Side-chain changes in a nanobody against ureidoglycolate lyase

The target was ureidoglycolate lyase from Rhizobium etli: MPEFLDIRPLTRSAFAPFGEVIEADPASMRLINGGTTERFHALAAAEAAGEGARVIINLFRGQPRSFPYDVDMMERHPFGSQSFSPISGRPFLVVVSEDEGGRPGKPQVFFARGDQGVNYRRNVWHHPLMALGQTSDFLVVDRDGLGNNLEEFFFETPFVIKEPAP

The starting nanobody, numbered sequentially along its chain, was: EVQLVESGGGLVQPGRSLTLSCAASGFTSRLRNMGWYRQAPGKQRELVALIYREFTHYADSVKGRFTISRDNAKNSIYLQMNSLRPEDTALYYCAKLPGGGEIDLTSEAAYWGQGTQVTVSS

Predicted structure:
């Protein structure tokens, strides 16, 4: 019998072991530009380590995933953080694991609203981008540089995500 | 240990068809991200076709003529090549691709087979 993963709402407190939620957090607000602009300051800090590293900005165009979905692997980026902010304003799934002795633990699944992004801190286990419903664009801030910035782990038995409720 | 073994290459006349096969061994998971690449003499290896779960991608030069497919029960992937042209002459490689990450799949892969030669000439 496959092990099913529950989908939880994305919140800052629940996501804290993995990174930051990019959203309009009132606690971070600074009023600037003569009072015309609310700046939600320092929601995350991009990390880029290693020789020749720099922070770069990308657009990812992700196709929607089919359900039920097998989470058969996790990946992590030893040298950089990676953020995803939905430009299309549509929800997506965020799949992360805590590190257990150099391997990913049981994945946790978060439902991100279209007004929420995430930042995976450096070396956090996550599953690749999971757009929902239709092709969606994401602003992605991550690392360019030398060295191997990809580590993968394949589960012997995949975990299963059922279709999210409408 | 992962092994990828291509077969089905040969000499064919222009306009004919071939089916390439790639048998995979040493994998404990389903074949998910696989591809076919080719290298003509004196040229860099180039992407021909990719398959990722239910999604496929083809190089413009082969779109409409080539079809990638997968048989998980046989642990194999295939490349159906129709309407072959002399410019399709190359050593064709089966490749295992990473599950995600930063690797540019238009030019790179995680594991390579030894290749099978396809020669299209009259």
């Amino acid at each position: 019998m496959p092990e099913f993963l529950d989908i939880r709402p994305l919140t800052r407190s629940a996501f804290a072991p993995f990174g930051e939620v990019i959203e309009a957090d009132p606690a971070s607000m600074r009023l600037i530009n003569g009072g015309t602009t609310e700046r939600f300051h320092a929601l995350a800090a991009a990390e880029a380590a290693g020789e020749g590293a720099r922070v770069i900005i990308n657009l990812f165009r992700g196709q929607p995933r089919s359900f039920p979905y097998d989470v058969d692997m996790m990946e992590r980026h030893p040298f950089g953080s990676q953020s995803f902010s939905p430009i299309s304003g549509r929800p997506f799934l965020v799949v992360v694991s805590e590190d257990e002795g150099g391997r990913p633990g049981k994945p946790q699944v978060f439902f991100a609203r279209g007004d929420q992004g995430v930042n995976y801190r450096r070396n956090v286990w996550h599953h690749p981008l999971m757009a929902l419903g239709q092709t969606s664009d994401f602003l992605v801030v991550d690392r360019d540089g030398l060295g191997n910035n990809l580590e993968e782990f394949f589960f012997e038995t995949p975990f299963v995500i059922k279709e999210p409720a409408p | 240990e992962v092994q990828l073994v291509e077969s089905g290459g040969g000499l064919v006349q222009p306009g004919r068809s071939l089916t390439l096969s790639c048998a995979a061994s040493g994998f404990t998971s389903r074949l998910r991200n696989m591809g076919w690449y080719r290298q003509a003499p004196g040229k860099q290896r180039e992407l021909v076709a990719l398959i990722y779960r239910e999604f496929t991608h083809y190089a413009d030069s082969v779109k409409g003529r080539f079809t990638i497919s997968r048989d998980n029960a046989k642990n194999s992937i295939y490349l159906q090549m129709n309407s072959l042209r002399p410019e399709d002459t190359a050593l064709y490689y089966c490749a295992k691709l990473p599950g995600g990450g930063e690797i540019d799949l238009t030019s790179e892969a995680a594991y390579w087979g030894q290749g099978t030669q396809v020669t299209v000439s009259s």

All structures were computer models, and the effects on binding were predicted from them, not measured.

The first variant put proline in place of Gly99 and serine in place of Gly100, in the binder's CDR3 loop. Both glycines had made backbone hydrogen bonds to the target's Glu152. The variant scored far below the starting design, which remained the template for further substitutions. No reliable binding pose emerged. Proline lacks a backbone NH and restricts how a loop bends, but its effect could not be separated from the serine's.

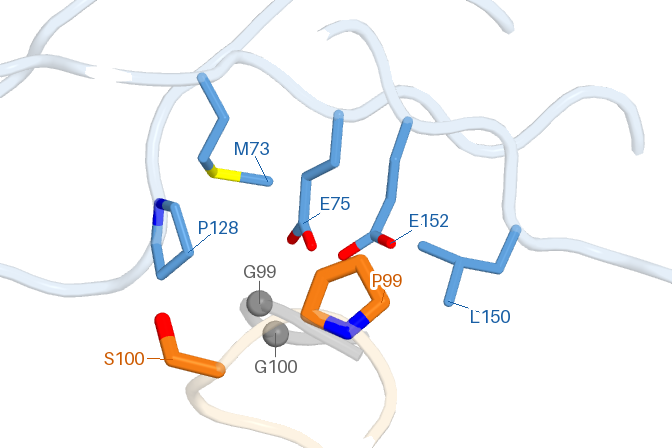
Proline and serine in place of Gly99 and Gly100, laid onto the earlier pose, with old side chains gray, new ones orange, and target residues including Met73 and Glu152 blue. In every panel, a dashed line is a polar contact in that particular model; the text counts only contacts that most of the models share.

Next came leucine in place of Gly101, a CDR3 residue whose backbone had hydrogen-bonded to target Glu75. This was predicted to destabilize the complex greatly, and the template was kept. The nanobody could not be placed with confidence, perhaps because this turn of the loop had no room for a bulky side chain.

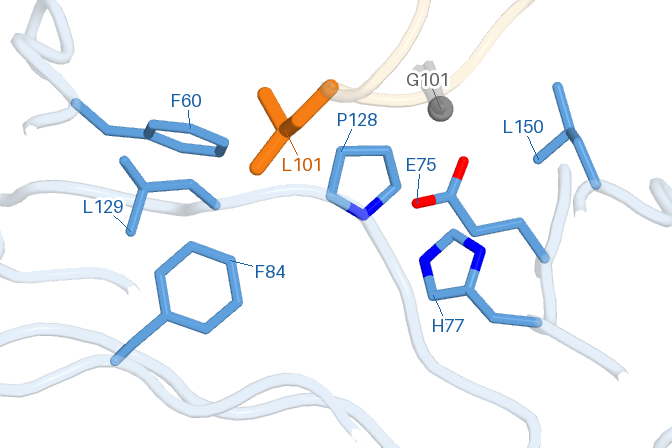
Leucine in place of Gly101, with target Glu75, His77 and Pro128.

In CDR2, glutamine was tried in place of Phe55, whose ring had rested against target Gln63. The predicted effect was strongly negative, so phenylalanine stayed. The pose was uncertain, but a flexible polar amide may have been a poor substitute for the ring's broad packing surface.

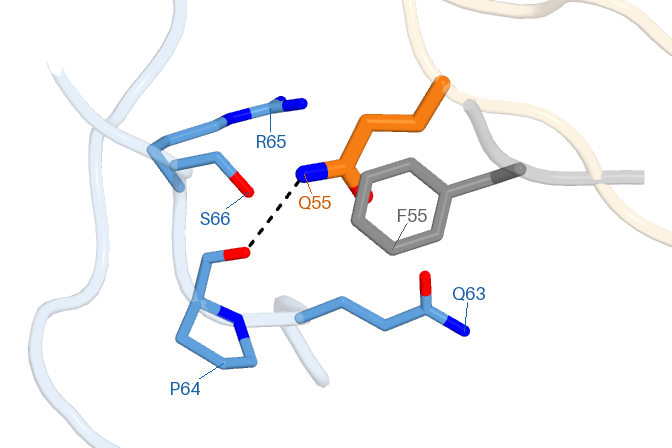
Glutamine in place of Phe55, with target Gln63 through Ser66.

Glutamate then went in place of Arg32 in CDR1. The arginine had formed salt bridges with target Asp70 and Asp72 and had also packed against the latter. The variant was predicted to bind far more weakly and was dropped. It gave no dependable pose, plausibly because the aspartates repelled the new negative charge.

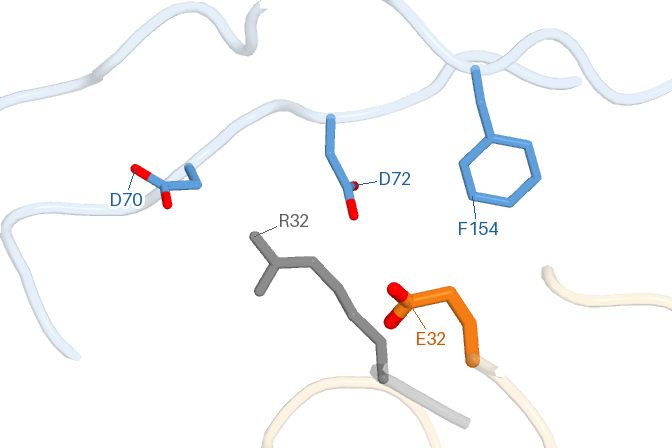
Glutamate in place of Arg32, with target Asp70, Asp72 and Phe154.

Two CDR3 substitutions followed: phenylalanine in place of Pro98 and valine in place of Ile103. The old residues had only grazed target Glu152 and Leu150, respectively. The pair was predicted to stabilize the complex, and this variant became the template. Phe98 packed against Glu152, while Val103 remained at the fringe of Leu150. Elsewhere, binder Glu102 gained packing against Leu150, and binder Arg30 lost a salt bridge to target Asp70. The larger ring may have filled space that proline left open, though neither substitution was tested alone.

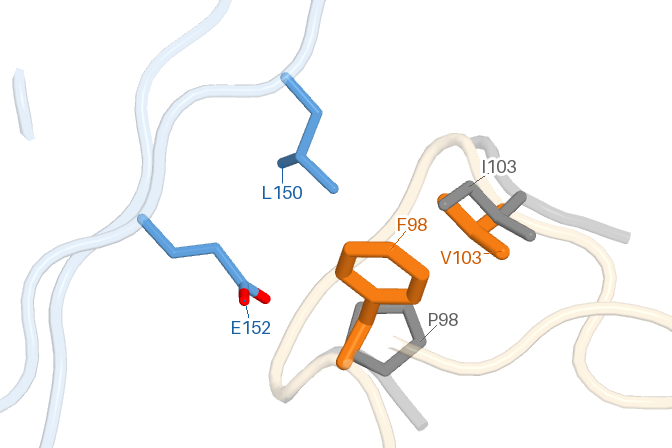
Phenylalanine and valine in place of Pro98 and Ile103, with target Leu150 and Glu152.

The next variant combined histidine in place of Thr28 and tyrosine in place of Ser29, both in CDR1, with serine in place of Phe55. Thr28 had made no lasting contact, Ser29 had brushed target Phe154 and Phe155, and Phe55 had lain against target Gln63. It scored far below the template and was set aside. No convincing pose was found. Losing the ring at position 55 could again have been responsible, as could crowding from the larger CDR1 residues.

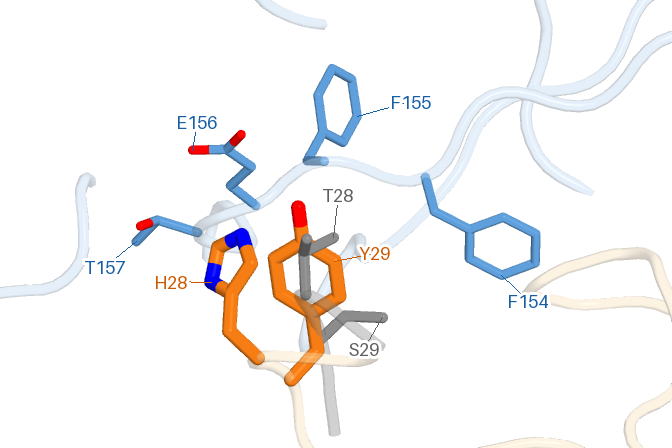
Histidine and tyrosine in place of Thr28 and Ser29, laid onto the earlier pose, with target Phe154 through Thr157.

Lysine was then put in place of Tyr52, a CDR2 residue that had hydrogen-bonded to target Arg65. Predicted binding was much weaker, and tyrosine was retained. With no trustworthy pose to inspect, one reasonable inference was that a positive charge sat badly beside the arginine.

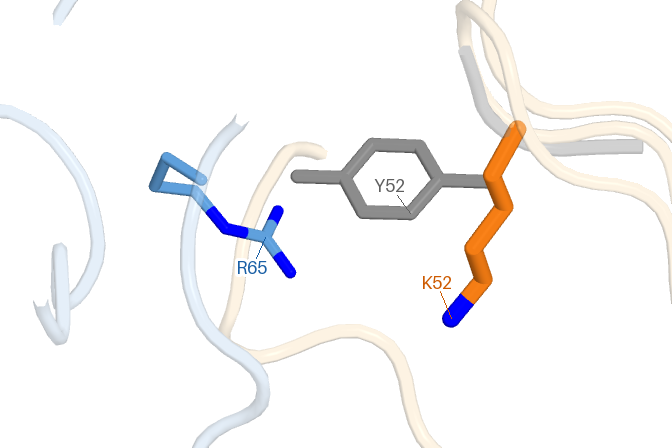
Lysine in place of Tyr52, with target Arg65.

Another variant had valine in place of Gly99, which had met target Glu152 through a backbone hydrogen bond. It was predicted to bind more tightly and became the template. Val99 kept that bond and added packing against target Met73 and Phe154, while binder Phe55 gained contact with target Arg65. Unlike proline, valine retains a backbone NH, and its compact nonpolar side chain probably suited the hydrophobic surface of the methionine and phenylalanine.

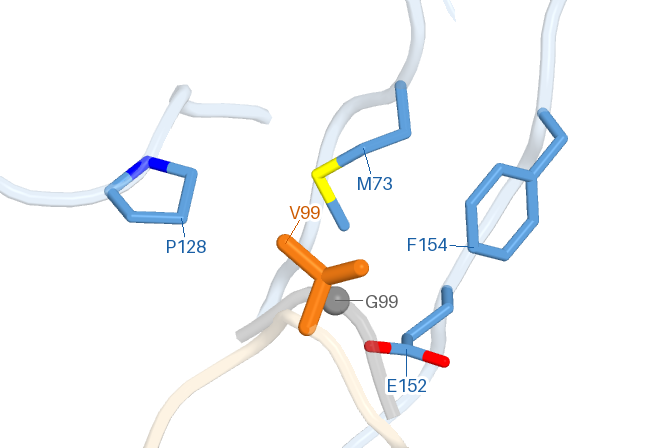
Valine in place of Gly99, with target Met73, Glu152 and Phe154.

Methionine in place of Phe55 was next paired with glutamate in place of Gly100. The ring had packed against target Gln63 and Arg65, and the glycine backbone had bonded to target Glu152. Together they were predicted to destabilize the complex severely, and neither was kept. The binding geometry was unresolved. A carboxylate near target Glu75 and Glu152 could have been repelled, but the missing ring offered another explanation.

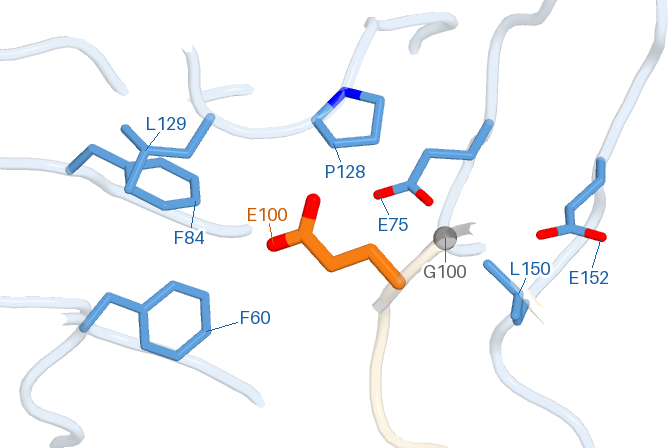
Glutamate in place of Gly100, with target Glu75, Leu150 and Glu152.

Serine was then tried alone in place of Gly100, whose contact had been the backbone bond to target Glu152. The predicted effect was negative, leaving the template as it was. Ser100 preserved that bond, hydrogen-bonded to target Glu75 and packed against target Leu150. Its neighbors in the binder, however, lost contacts: Gly101 its backbone bond to Glu75, Phe98 its packing against Glu152, and Glu102 its packing against target Asn149. Accommodating the side chain apparently cost the loop more than it gained.

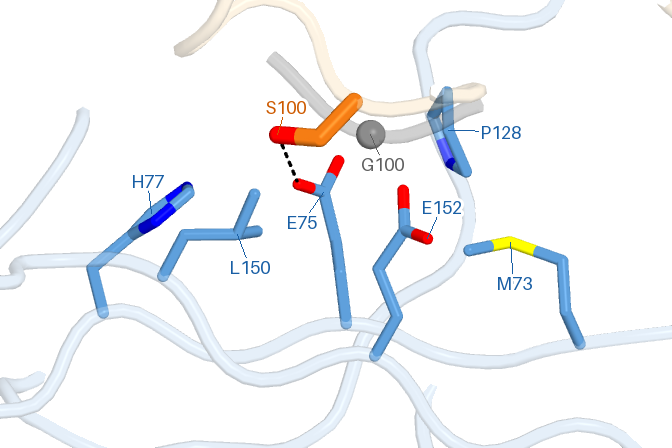
Serine in place of Gly100, with target Glu75, Leu150 and Glu152.

Valine in place of Leu97 altered a CDR3 position that had no persistent contact with the target. Predicted binding was essentially unchanged, and the template kept leucine. Valine did not engage the target either, which probably explained why this conservative exchange mattered so little.

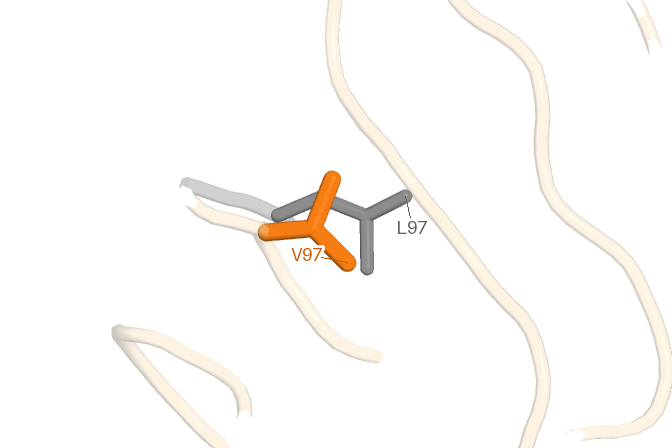
Valine in place of Leu97, with no target residue near enough to draw.

Three substitutions then came together: histidine in place of Leu31 and serine in place of Asn33 in CDR1, and glycine in place of Glu108 in CDR3. None of the old residues had touched the target consistently. The variant scored above the template and replaced it. His31 packed against target Asp70, whereas Ser33 and Gly108 made no steady contact. Binder Arg32 gained packing against target Phe154 but lost its packing against Asp70 and its salt bridges to Asp70 and Asp72. A polar ring may have suited this acidic edge better than leucine, but no substitution was isolated, and the contacts did not clearly explain a gain that came with lost salt bridges.

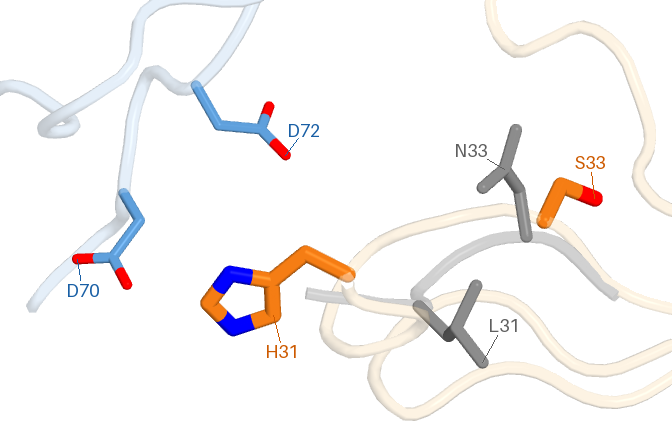
Histidine and serine in place of Leu31 and Asn33, with the old binder laid onto the new pose beside target Asp70 and Asp72.

The following variant carried asparagine in place of Tyr52, proline in place of Gly101 and aspartate in place of Glu102. In the template, Tyr52 had only skimmed target Arg65 and Tyr69, the Gly101 backbone had bonded to target Glu75, and Glu102 had packed against target Asn149 and Leu150. A large negative effect was predicted, and the template stood. No credible pose was obtained. Proline's inability to donate a backbone hydrogen bond was a likely contributor, although shortening the other two side chains may also have mattered.

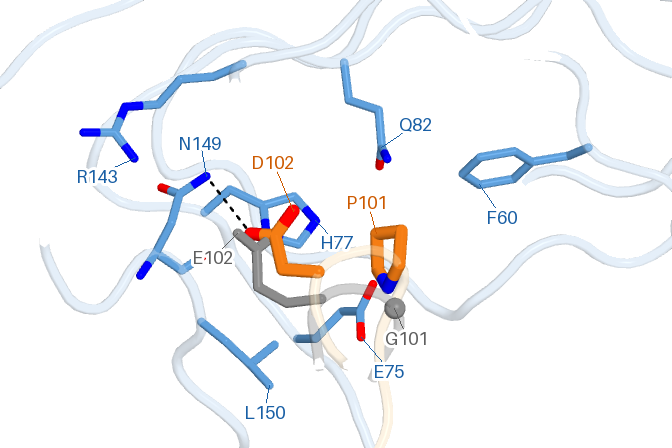
Proline and aspartate in place of Gly101 and Glu102, with target Glu75, Asn149 and Leu150.

Proline was next put in place of Phe98, with serine in place of Val99. Phe98 had packed against target Leu150 and Glu152, and Val99 against target Met73 and Phe154 while its backbone bonded to Glu152. The variant was predicted to bind much more weakly and was discarded. Pro98 made only glancing contact, and Ser99 kept just the backbone bond. Also lost were the contacts of binder Phe55, Gly101 and Glu102 with target Arg65, Glu75 and Asn149, respectively. This suggested that nonpolar bulk across the two positions helped seat the wider interface.

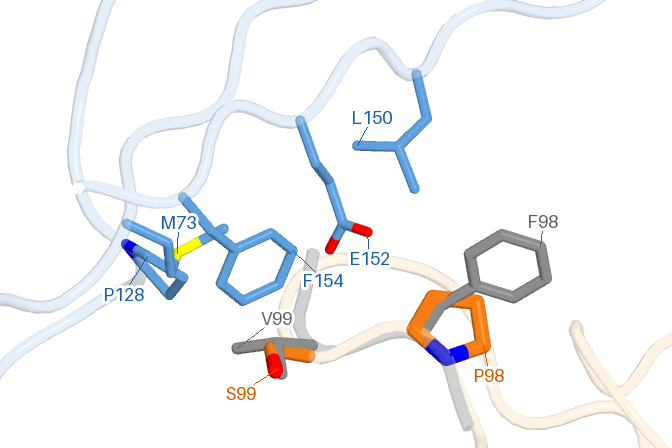
Proline and serine in place of Phe98 and Val99, with target Met73, Leu150, Glu152 and Phe154.

Serine in place of Gly100 was also tested on the current template, where the glycine backbone still bonded to target Glu152. It scored far below the template and was not adopted. Ser100 kept that bond, hydrogen-bonded to target Glu75 and packed against target Leu150 and Glu152, but binder Gly101 again lost its bond to Glu75. Binder Glu102 now lay against target His77 and close to the like charge of target Asp142. Serine may have competed with the backbone for Glu75, and the added repulsion could explain the larger penalty this time.

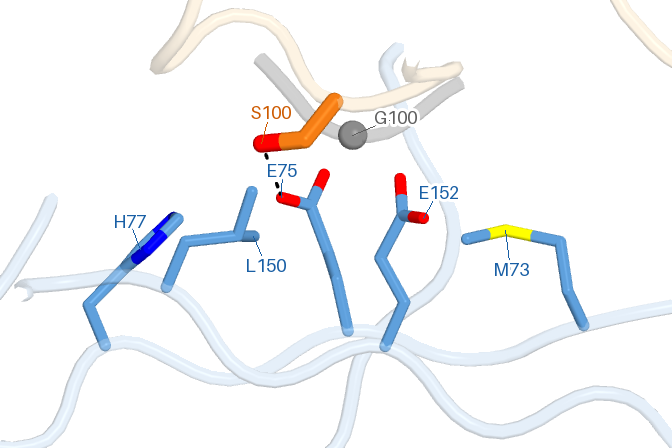
Serine in place of Gly100, with target Glu75, His77, Leu150 and Glu152.

The best design overall carried His31, Ser33, Phe98, Val99, Val103 and Gly108. It was predicted to bind far more tightly than the starting nanobody, with moderate confidence in its modelled interface. Its sequence was: EVQLVESGGGLVQPGRSLTLSCAASGFTSRHRSMGWYRQAPGKQRELVALIYREFTHYADSVKGRFTISRDNAKNSIYLQMNSLRPEDTALYYCAKLFVGGEVDLTSGAAYWGQGTQVTVSS

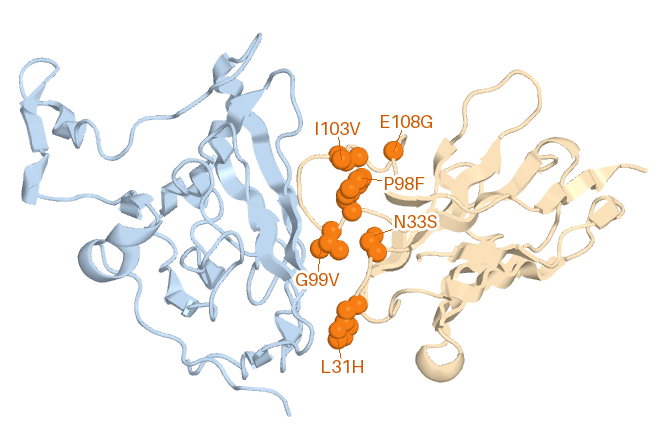
The whole final complex, with the target pale blue, the binder pale orange, and side chains that differ from the start as orange spheres.

Against this target, the predictions favored a CDR3 that combined nonpolar packing with backbone hydrogen bonds. That meant an aromatic ring at binder position 98 against target Leu150 and Glu152, a compact hydrophobic residue at 99 against target Met73 and Phe154, and glycines at 100 and 101 presenting their backbones to target Glu152 and Glu75, with Glu102 lying against target Asn149 and Leu150. In CDR2, they favored keeping Phe55 against target Gln63 and Arg65. Binder Arg53, which contacted target Tyr69, Asp70 and Asp72, and binder Glu54, which bonded to target Ser66, also carried the interface but were never varied. In CDR1, the favored arrangement set His31 against target Asp70 and Arg32 against target Phe154. The predictions argued against a negative charge at binder position 32, lysine at 52, losing the ring at 55, and every tested replacement of the glycines at 100 and 101, even one that made new contacts of its own.